Side-chain swaps in a minibinder against an HxlR family regulator

The target was an HxlR family transcriptional regulator from Halobacteria.

Target sequence, possibly a single domain: MSSTESRLTHGWNGTVAHPQASLISMTDLFGRKWCPVVLYRVLRDGPMGFSELKRDIDGISGKMLTESLDTLETGYGLVERSVVSDRPFRVTYEPTERGESLDPLLGEMLDWATEHMDPEVA

Starting binder sequence: SSYIDKLSKEEKEFLEKIIKKADEKGADDPFDVLMPELSLFGGPPSENFYDEVDELTKERRNQ

Structure prediction before any mutation:
Amino acid sequence: MSSTESRLTHGWNGTVAHPQASLISMTDLFGRKWCPVVLYRVLRDGPMGFSELKRDIDGISGKMLTESLDTLETGYGLVERSVVSDRPFRVTYEPTERGESLDPLLGEMLDWATEHMDPEVA
Amino acid sequence: SSYIDKLSKEEKEFLEKIIKKADEKGADDPFDVLMPELSLFGGPPSENFYDEVDELTKERRNQ
Repeated sequence: MSSTESRLTHGWNGTVAHPQASLISMTDLFGRKWCPVVLYRVLRDGPMGFSELKRDIDGISGKMLTESLDTLETGYGLVERSVVSDRPFRVTYEPTERGESLDPLLGEMLDWATEHMDPEVA
Repeated sequence: SSYIDKLSKEEKEFLEKIIKKADEKGADDPFDVLMPELSLFGGPPSENFYDEVDELTKERRNQ
């Protein structure tokens, strides 16, 4: 278990030119209830099919999963759809390279939420 | 199923197209066929439509 350090080592002090605009942009993605959850699952357990994702994400509806995948794929380019078999026809979702780059951020968000928030298990 | 009676005419026609395409492609998950076709439906389908597709998926995967 690695210890958490403050942000003493990189970037934050000298490289952020537009912090308000950057934070607002991040809120557009992470302010959506299901998008971060779906992205996390795809990062951890992808490639995954639609019904596998729906089964594994407690409480998500087919409508919400559909909309989340569309947002992640066409809206942000974080997930992509791949046809993995033509007969039988099967599709999976997997992270793009851009989506993979968010993995460390999601990890830090989860660590912070576990330490400082009171999440309820669904 | 109980969701079919709650669908609009347009949703029923779309569902039939999705079922036919799933059968033609041998897809055991109708969502794999539905996802690329959603932009062709003239607006977001209702919750009942998605519930019906979910029931079809369960039927095809649960033997």

All structures and binding effects described here came from computation, and none was measured.

Trial 1 made the swap D54E in helix 3 of the starting design, the first template, and predicted affinity stayed about the same. Binder D54 had formed a salt bridge with target K54. Glutamate, one carbon longer, kept the bridge, lay against the lysine and hydrogen-bonded to the backbone of target G62. The extra contacts brought no clear benefit, and the swap was not kept.

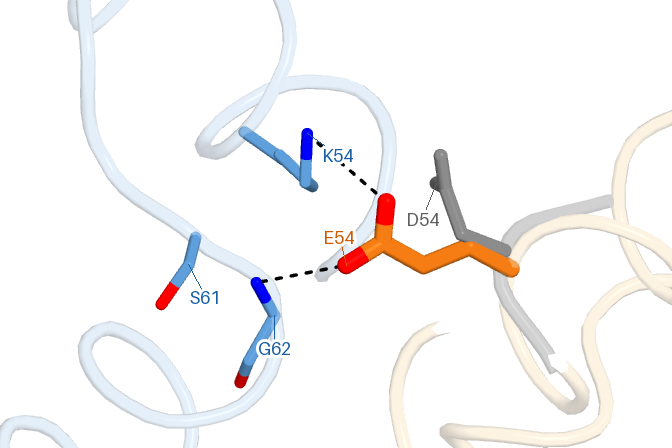
D54E beside target K54, S61 and G62, with the old side chain in gray, the new one in orange and target residues in blue. Here and below, any dashes link polar atoms that lie close in one sampled model; the text goes by what most predictions agree on, which may be fewer bonds.

Trial 2, D32N in helix 2, was predicted to bind worse. Binder D32 had rested against target F89 and V91 and hydrogen-bonded to the V91 backbone. Asparagine touched both residues but lost the bond. As the two side chains are nearly the same size, the likely cause was chemical: a carboxylate is a better acceptor for a backbone NH than a neutral amide is.

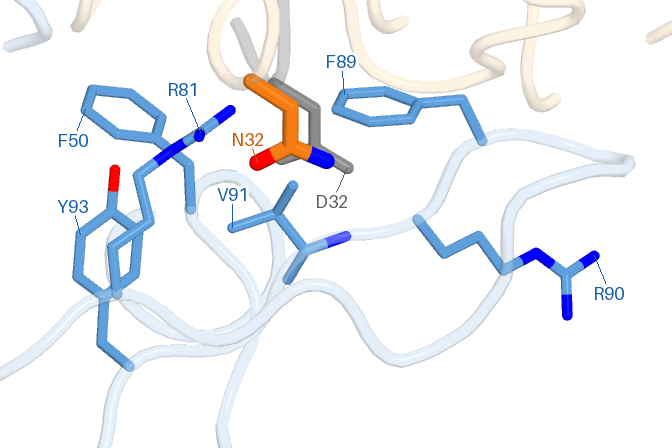
D32N with target F50, F89, R90 and V91.

Trial 3 combined D32E with D54N and R61P in helix 3, and predicted affinity decreased sharply. The variant could not be placed reliably on the target, so its contacts were unknown. The swaps lengthened the side chain bonded to target V91, removed the charge paired with target K54, and put a helix-breaking proline where binder R61 had grazed target S51. Any of these could have contributed.

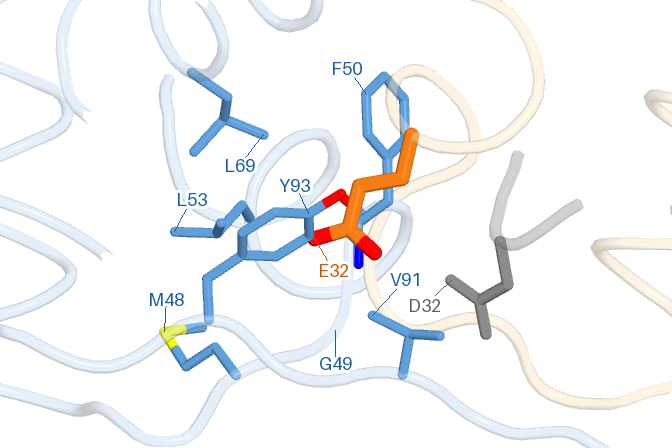
D32E, overlaid on the template's pose, with target F50, V91 and Y93.

Trial 4 paired D29F, in the loop before helix 2, with Y50M in helix 3. The predicted effect was strongly negative, and no dependable complex emerged. In the template, binder D29 hydrogen-bonded to both the side chain and backbone of target S51, which a phenyl ring cannot do. Binder Y50 lay across target G62, K63 and T66, a surface that a flexible methionine may cover less well. The two effects could not be separated.

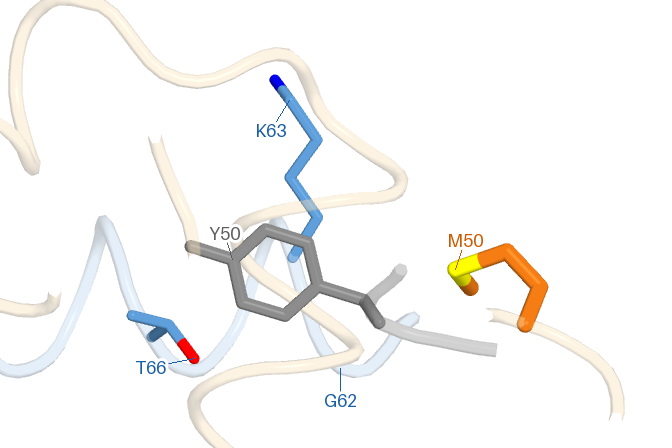
Y50M, superimposed on the template's pose, with target G62, K63 and T66.

Trial 5 introduced A27K in the same loop, with E47M and Y50Q in helix 3, and was expected to reduce affinity greatly. Binder A27 had touched target F89, while E47 and Y50 both met target K63. With the variant's position uncertain, the bulk added near F89 and the acid and ring removed near K63 were all possible causes.

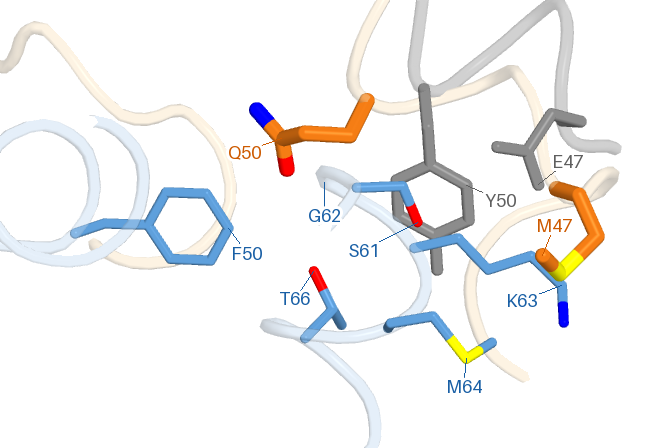
Y50Q and E47M, overlaid on the template's pose, with target G62, K63 and T66.

Trial 6 made the single swap R61Q near the end of helix 3, and predicted affinity increased. Arginine had only brushed target S51, whereas glutamine formed a hydrogen bond with it. A shorter, neutral amide suits a serine partner, and shedding a positive charge near target K54 and R55 may also have helped. This variant became the template.

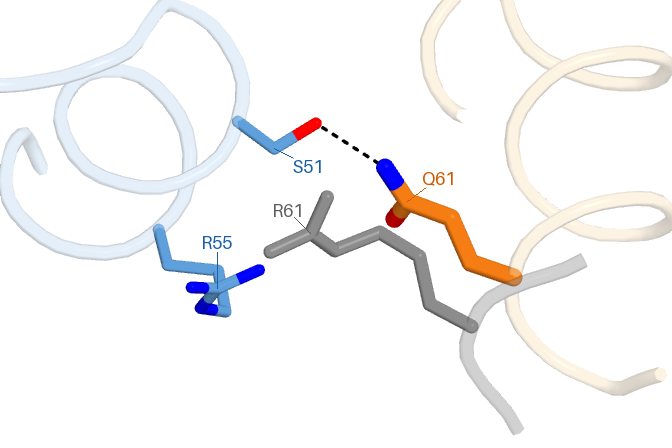
R61Q with target S51 and R55.

Trial 7 placed G26E in the loop after helix 1 and was predicted to bind far worse. Binder G26 had made only glancing contact with target P88 and F89, and the variant had no trustworthy bound structure. Those light contacts did not explain so large a loss.

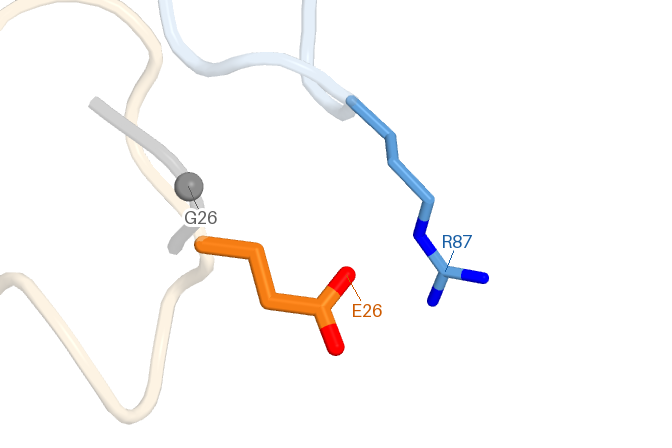
G26E, superimposed on the template's pose, with target R87.

In trial 8, Y50H alone decreased predicted affinity steeply and left the binding geometry unresolved. Histidine is aromatic, but smaller and more polar than tyrosine. The result suggested that the broad tyrosine ring mattered for covering target G62, K63 and T66, where the glycine leaves the helix backbone exposed.

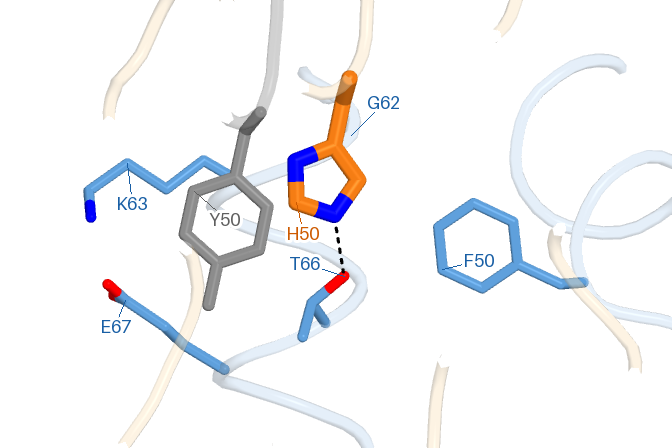
Y50H with target G62, K63, T66 and E67.

Trial 9 joined the loop swap D28K to V33A in helix 2, with a strongly negative predicted effect. Binder D28 had formed a salt bridge with target R90, and V33 had leaned on target F89. No reliable pose was found. Lysine would be expected to repel the arginine and alanine to cover less of the ring, but neither swap was tried alone.

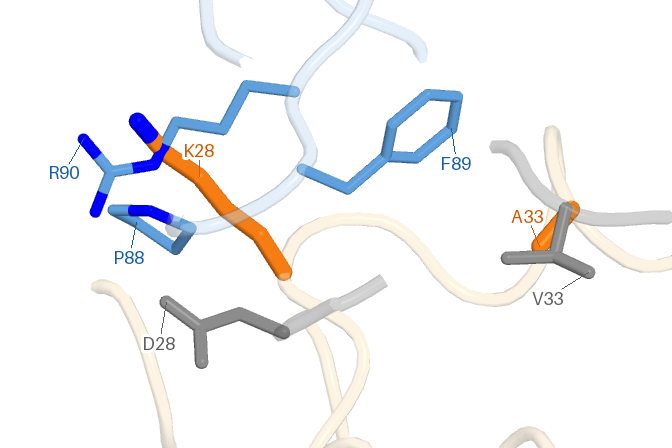
D28K and V33A, overlaid on the template's pose, with target P88, F89 and R90.

Trial 10 combined K25P at the end of helix 1, G26A in the loop and F31L in helix 2. It was predicted to bind far worse, and its placement was uncertain. Binder K25 had lain against target F89 and shared a backbone-to-backbone hydrogen bond with it, while F31 contacted target F50 and G62. Proline and alanine might have distorted the turn, and leucine might have filled the aromatic site poorly.

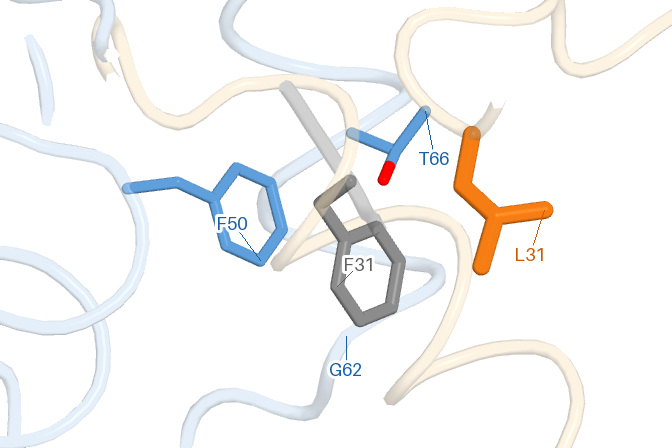
F31L, superimposed on the template's pose, with target F50, G62 and T66.

Trial 11, with D32N, E47K and D54N, was expected to reduce affinity greatly and gave no dependable complex. D32N had already been unfavorable alone. Binder E47 had touched target K63, and in this template D54 lay against target K54 and bonded to the G62 backbone. Removing these acids and adding a lysine probably made a poor match for that positively charged patch.

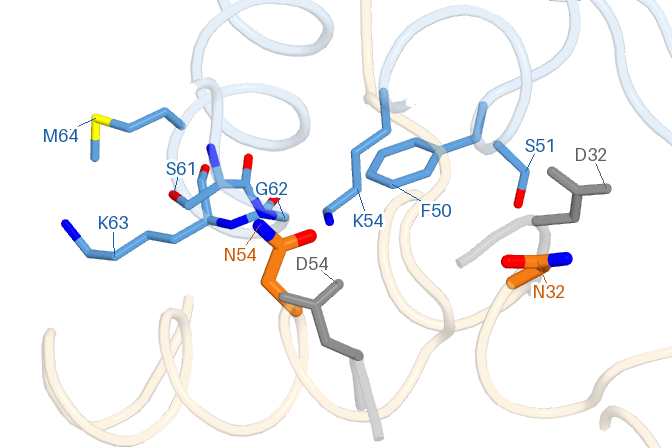
D32N and D54N, overlaid on the template's pose, with target F50, K54, G62 and K63.

Trial 12 tested A27K by itself, and predicted affinity decreased sharply. The small binder alanine had sat against target F89. The variant could not be positioned with confidence, but a long, charged side chain plausibly fitted badly beside that ring, in a target loop that also carries R87 and R90.

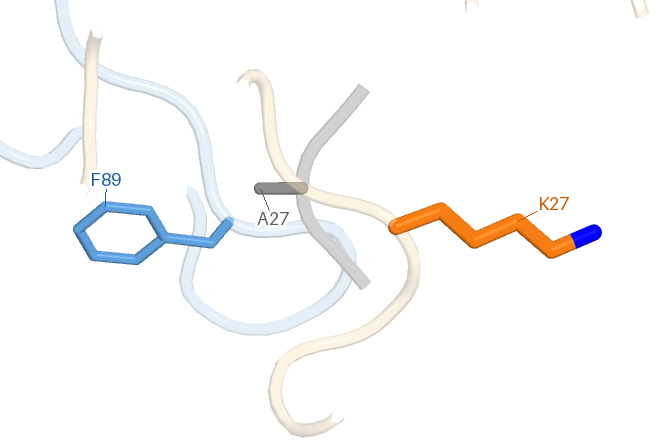
A27K, superimposed on the template's pose, with target F89.

In trial 13, the predicted effect of Q61V was negative. Valine has no side-chain group for hydrogen bonding, and it lost the bond to target S51 without making any lasting contact of its own. Binder M35 gained a contact with target F50, which did not compensate. This supported the idea that glutamine's hydrogen bond was useful.

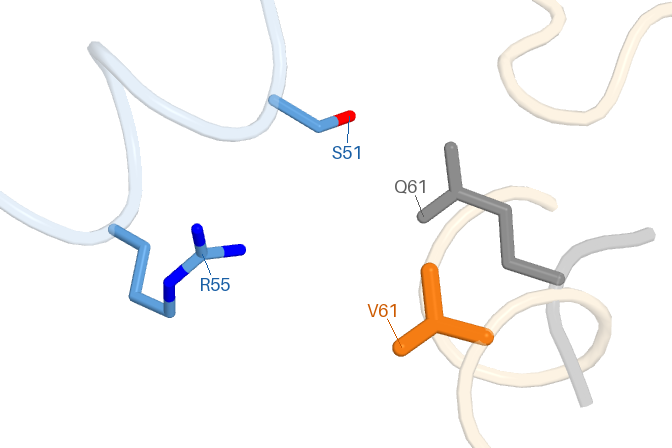
Q61V with target S51 and R55.

Trial 14 brought together D29Y, D32N and D54R and was predicted to bind far worse, with no credible bound arrangement. The three binder aspartates had hydrogen-bonded to the backbone at target S51, V91 and G62, respectively. The swaps probably disrupted those bonds, and the arginine would also have faced the like charge of target K54.

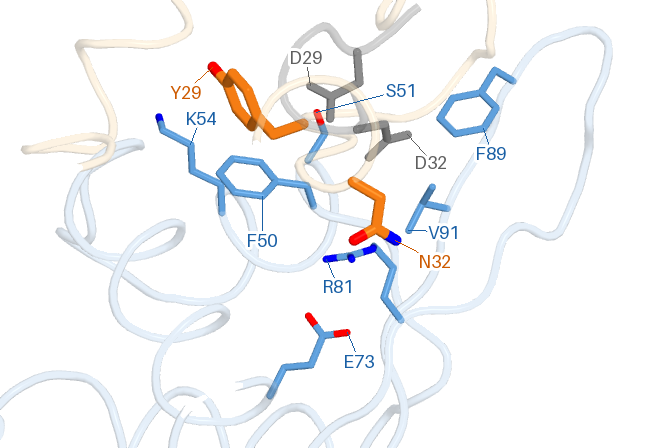
D32N and D29Y, overlaid on the template's pose, with target S51, K54, F89 and V91.

Trial 15 enlarged two neighbors in helix 2 through F31W and D32E, and predicted affinity decreased greatly. Tryptophan still met target F50 and G62. Glutamate retained the contacts with target F89 and V91, including the hydrogen bond, and added a backbone-mediated bond with target R81. Elsewhere, binder E24 gained a bond to target R87 and binder M35 touched target F50. These contacts did not explain the loss, which could not be assigned to either swap.

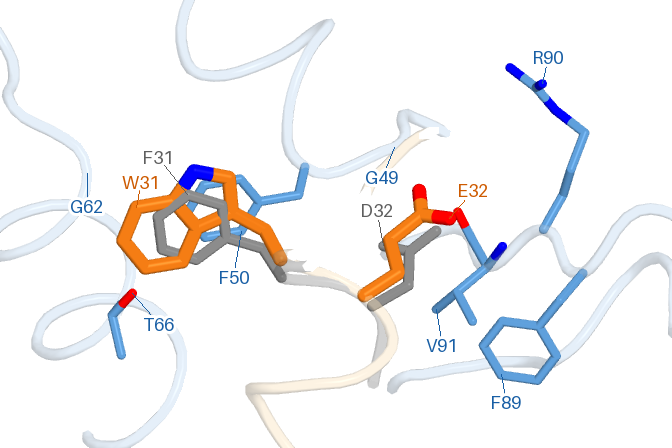
D32E and F31W with target F50, G62, F89 and V91.

Trial 16 repeated D54E, now on the template carrying Q61, and predicted affinity was essentially unchanged. Aspartate already touched target K54 and bonded to the G62 backbone. Glutamate added a salt bridge to the lysine and closer packing with the glycine. Either acid appeared to serve, and D54 stayed.

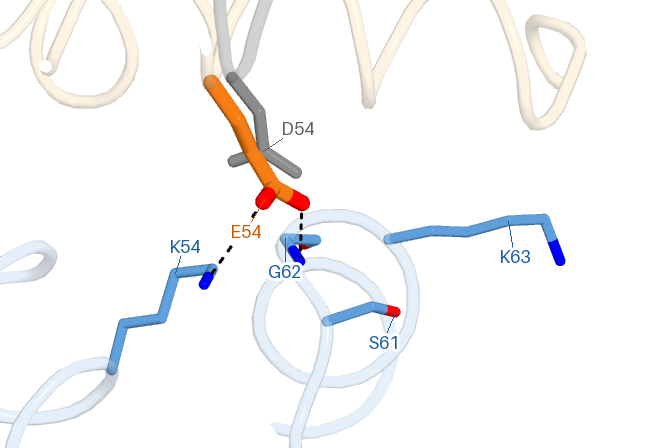
D54E with target K54, S61, G62 and K63.

Trial 17 paired S2K, near the binder's N terminus, with G26E and was predicted to bind better. Binder E26 settled against target P88, which glycine had only skimmed, while binder A27 lost its contact with target F89. Position 2 made no persistent target contact as either serine or lysine. G26E alone had been strongly unfavorable on the same template, so its outcome apparently depended on S2K, for reasons the contacts did not reveal. Both swaps entered the template.

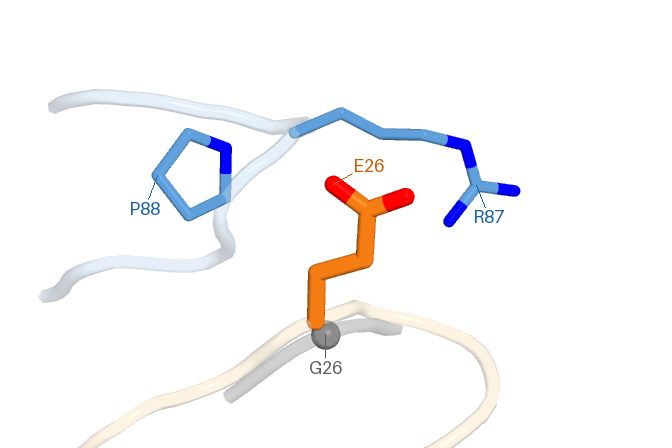
G26E with target R87 and P88.

Trial 18 made F31M and L38E in helix 2, and the predicted effect was strongly negative. Methionine kept the contact with target F50 but no longer reached G62, and E38 lost leucine's faint touch on target T66. Binder M35 also parted from T66, and binder Q61 lost its bond to target S51. New contacts from binder E47 to target S61 and from binder Y50 to target G62 did not offset this. The scattered changes suggested that the pair had shifted how the binder sat.

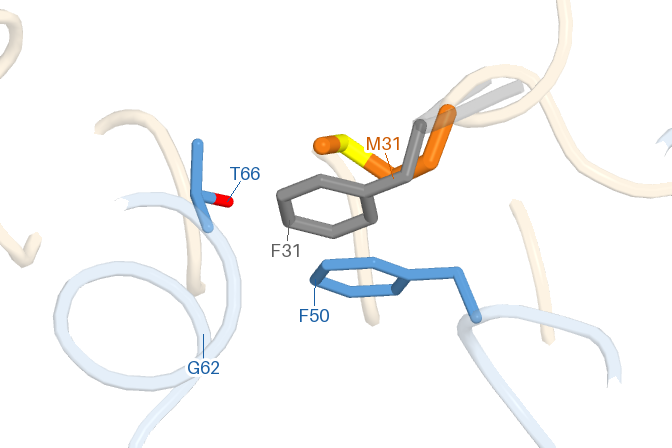
F31M with target F50, G62 and T66.

Trial 19 combined P36Y and L40N in helix 2 with E47D in helix 3, and was expected to enhance affinity. Binder P36 had scarcely reached target R81, whereas tyrosine spread over R81, V83, F89 and V91, a largely nonpolar surface suited to an aromatic ring. Neighboring binder M35 gained packing and a backbone hydrogen bond with R81. Binder D47 formed a salt bridge with target K63, which E47 had only grazed in this template, and position 40 had no stable target contact before or after. Y36 and D47 were both plausible contributors, though neither was isolated. All three swaps were kept.

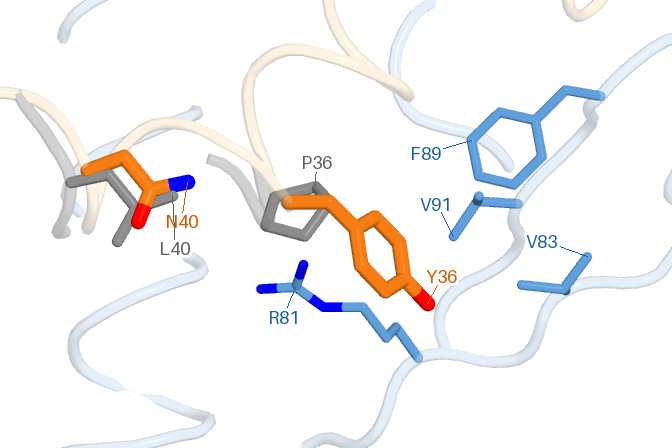
P36Y and L40N with target R81, V83, F89 and V91.

The trial 19 design was the best overall, carrying S2K, G26E, P36Y, L40N, E47D and R61Q. It was predicted to bind far better than the start, with a confidently modelled interface. In that complex, binder A27 again touched target F89, and binder E26 formed a salt bridge with target R87.

Final binder sequence: SKYIDKLSKEEKEFLEKIIKKADEKEADDPFDVLMYELSNFGGPPSDNFYDEVDELTKERQNQ

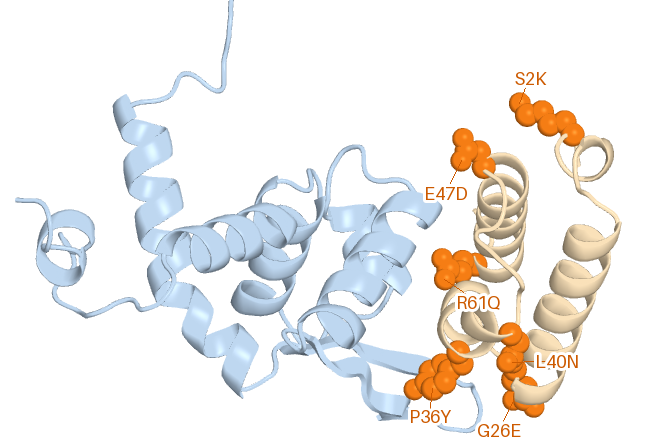
The whole final complex, with the target in pale blue, the binder in pale orange and side chains that differ from the start as orange spheres.

For this target, the predictions favored a nonpolar center with acidic and hydrogen-bonding side chains around it. Binder K25, a small A27, V33 and an aromatic Y36 surrounded target F89, with K25 also pairing to its backbone. Binder F31 and M35 covered target F50, and a full-sized tyrosine at position 50 lay over target K63 and T66.

Among polar residues, the predictions favored aspartate at binder position 32 for the target V91 backbone and glutamine at 61 for target S51, which binder D29 also held. Acids at binder positions 26, 28, 47 and 54 met target R87, R90, K63 and K54, respectively. Position 54 accepted either acid, while E26 was favorable only in the company of K2.

The clearest swaps to avoid, each unfavorable by itself in the predictions, were A27K, D32N, Y50H, Q61V and unaccompanied G26E. Turning interface acids into bases, introducing proline into helices and replacing F31 were also disfavored, though only ever tested alongside other swaps. Added contacts alone did not guarantee higher predicted affinity.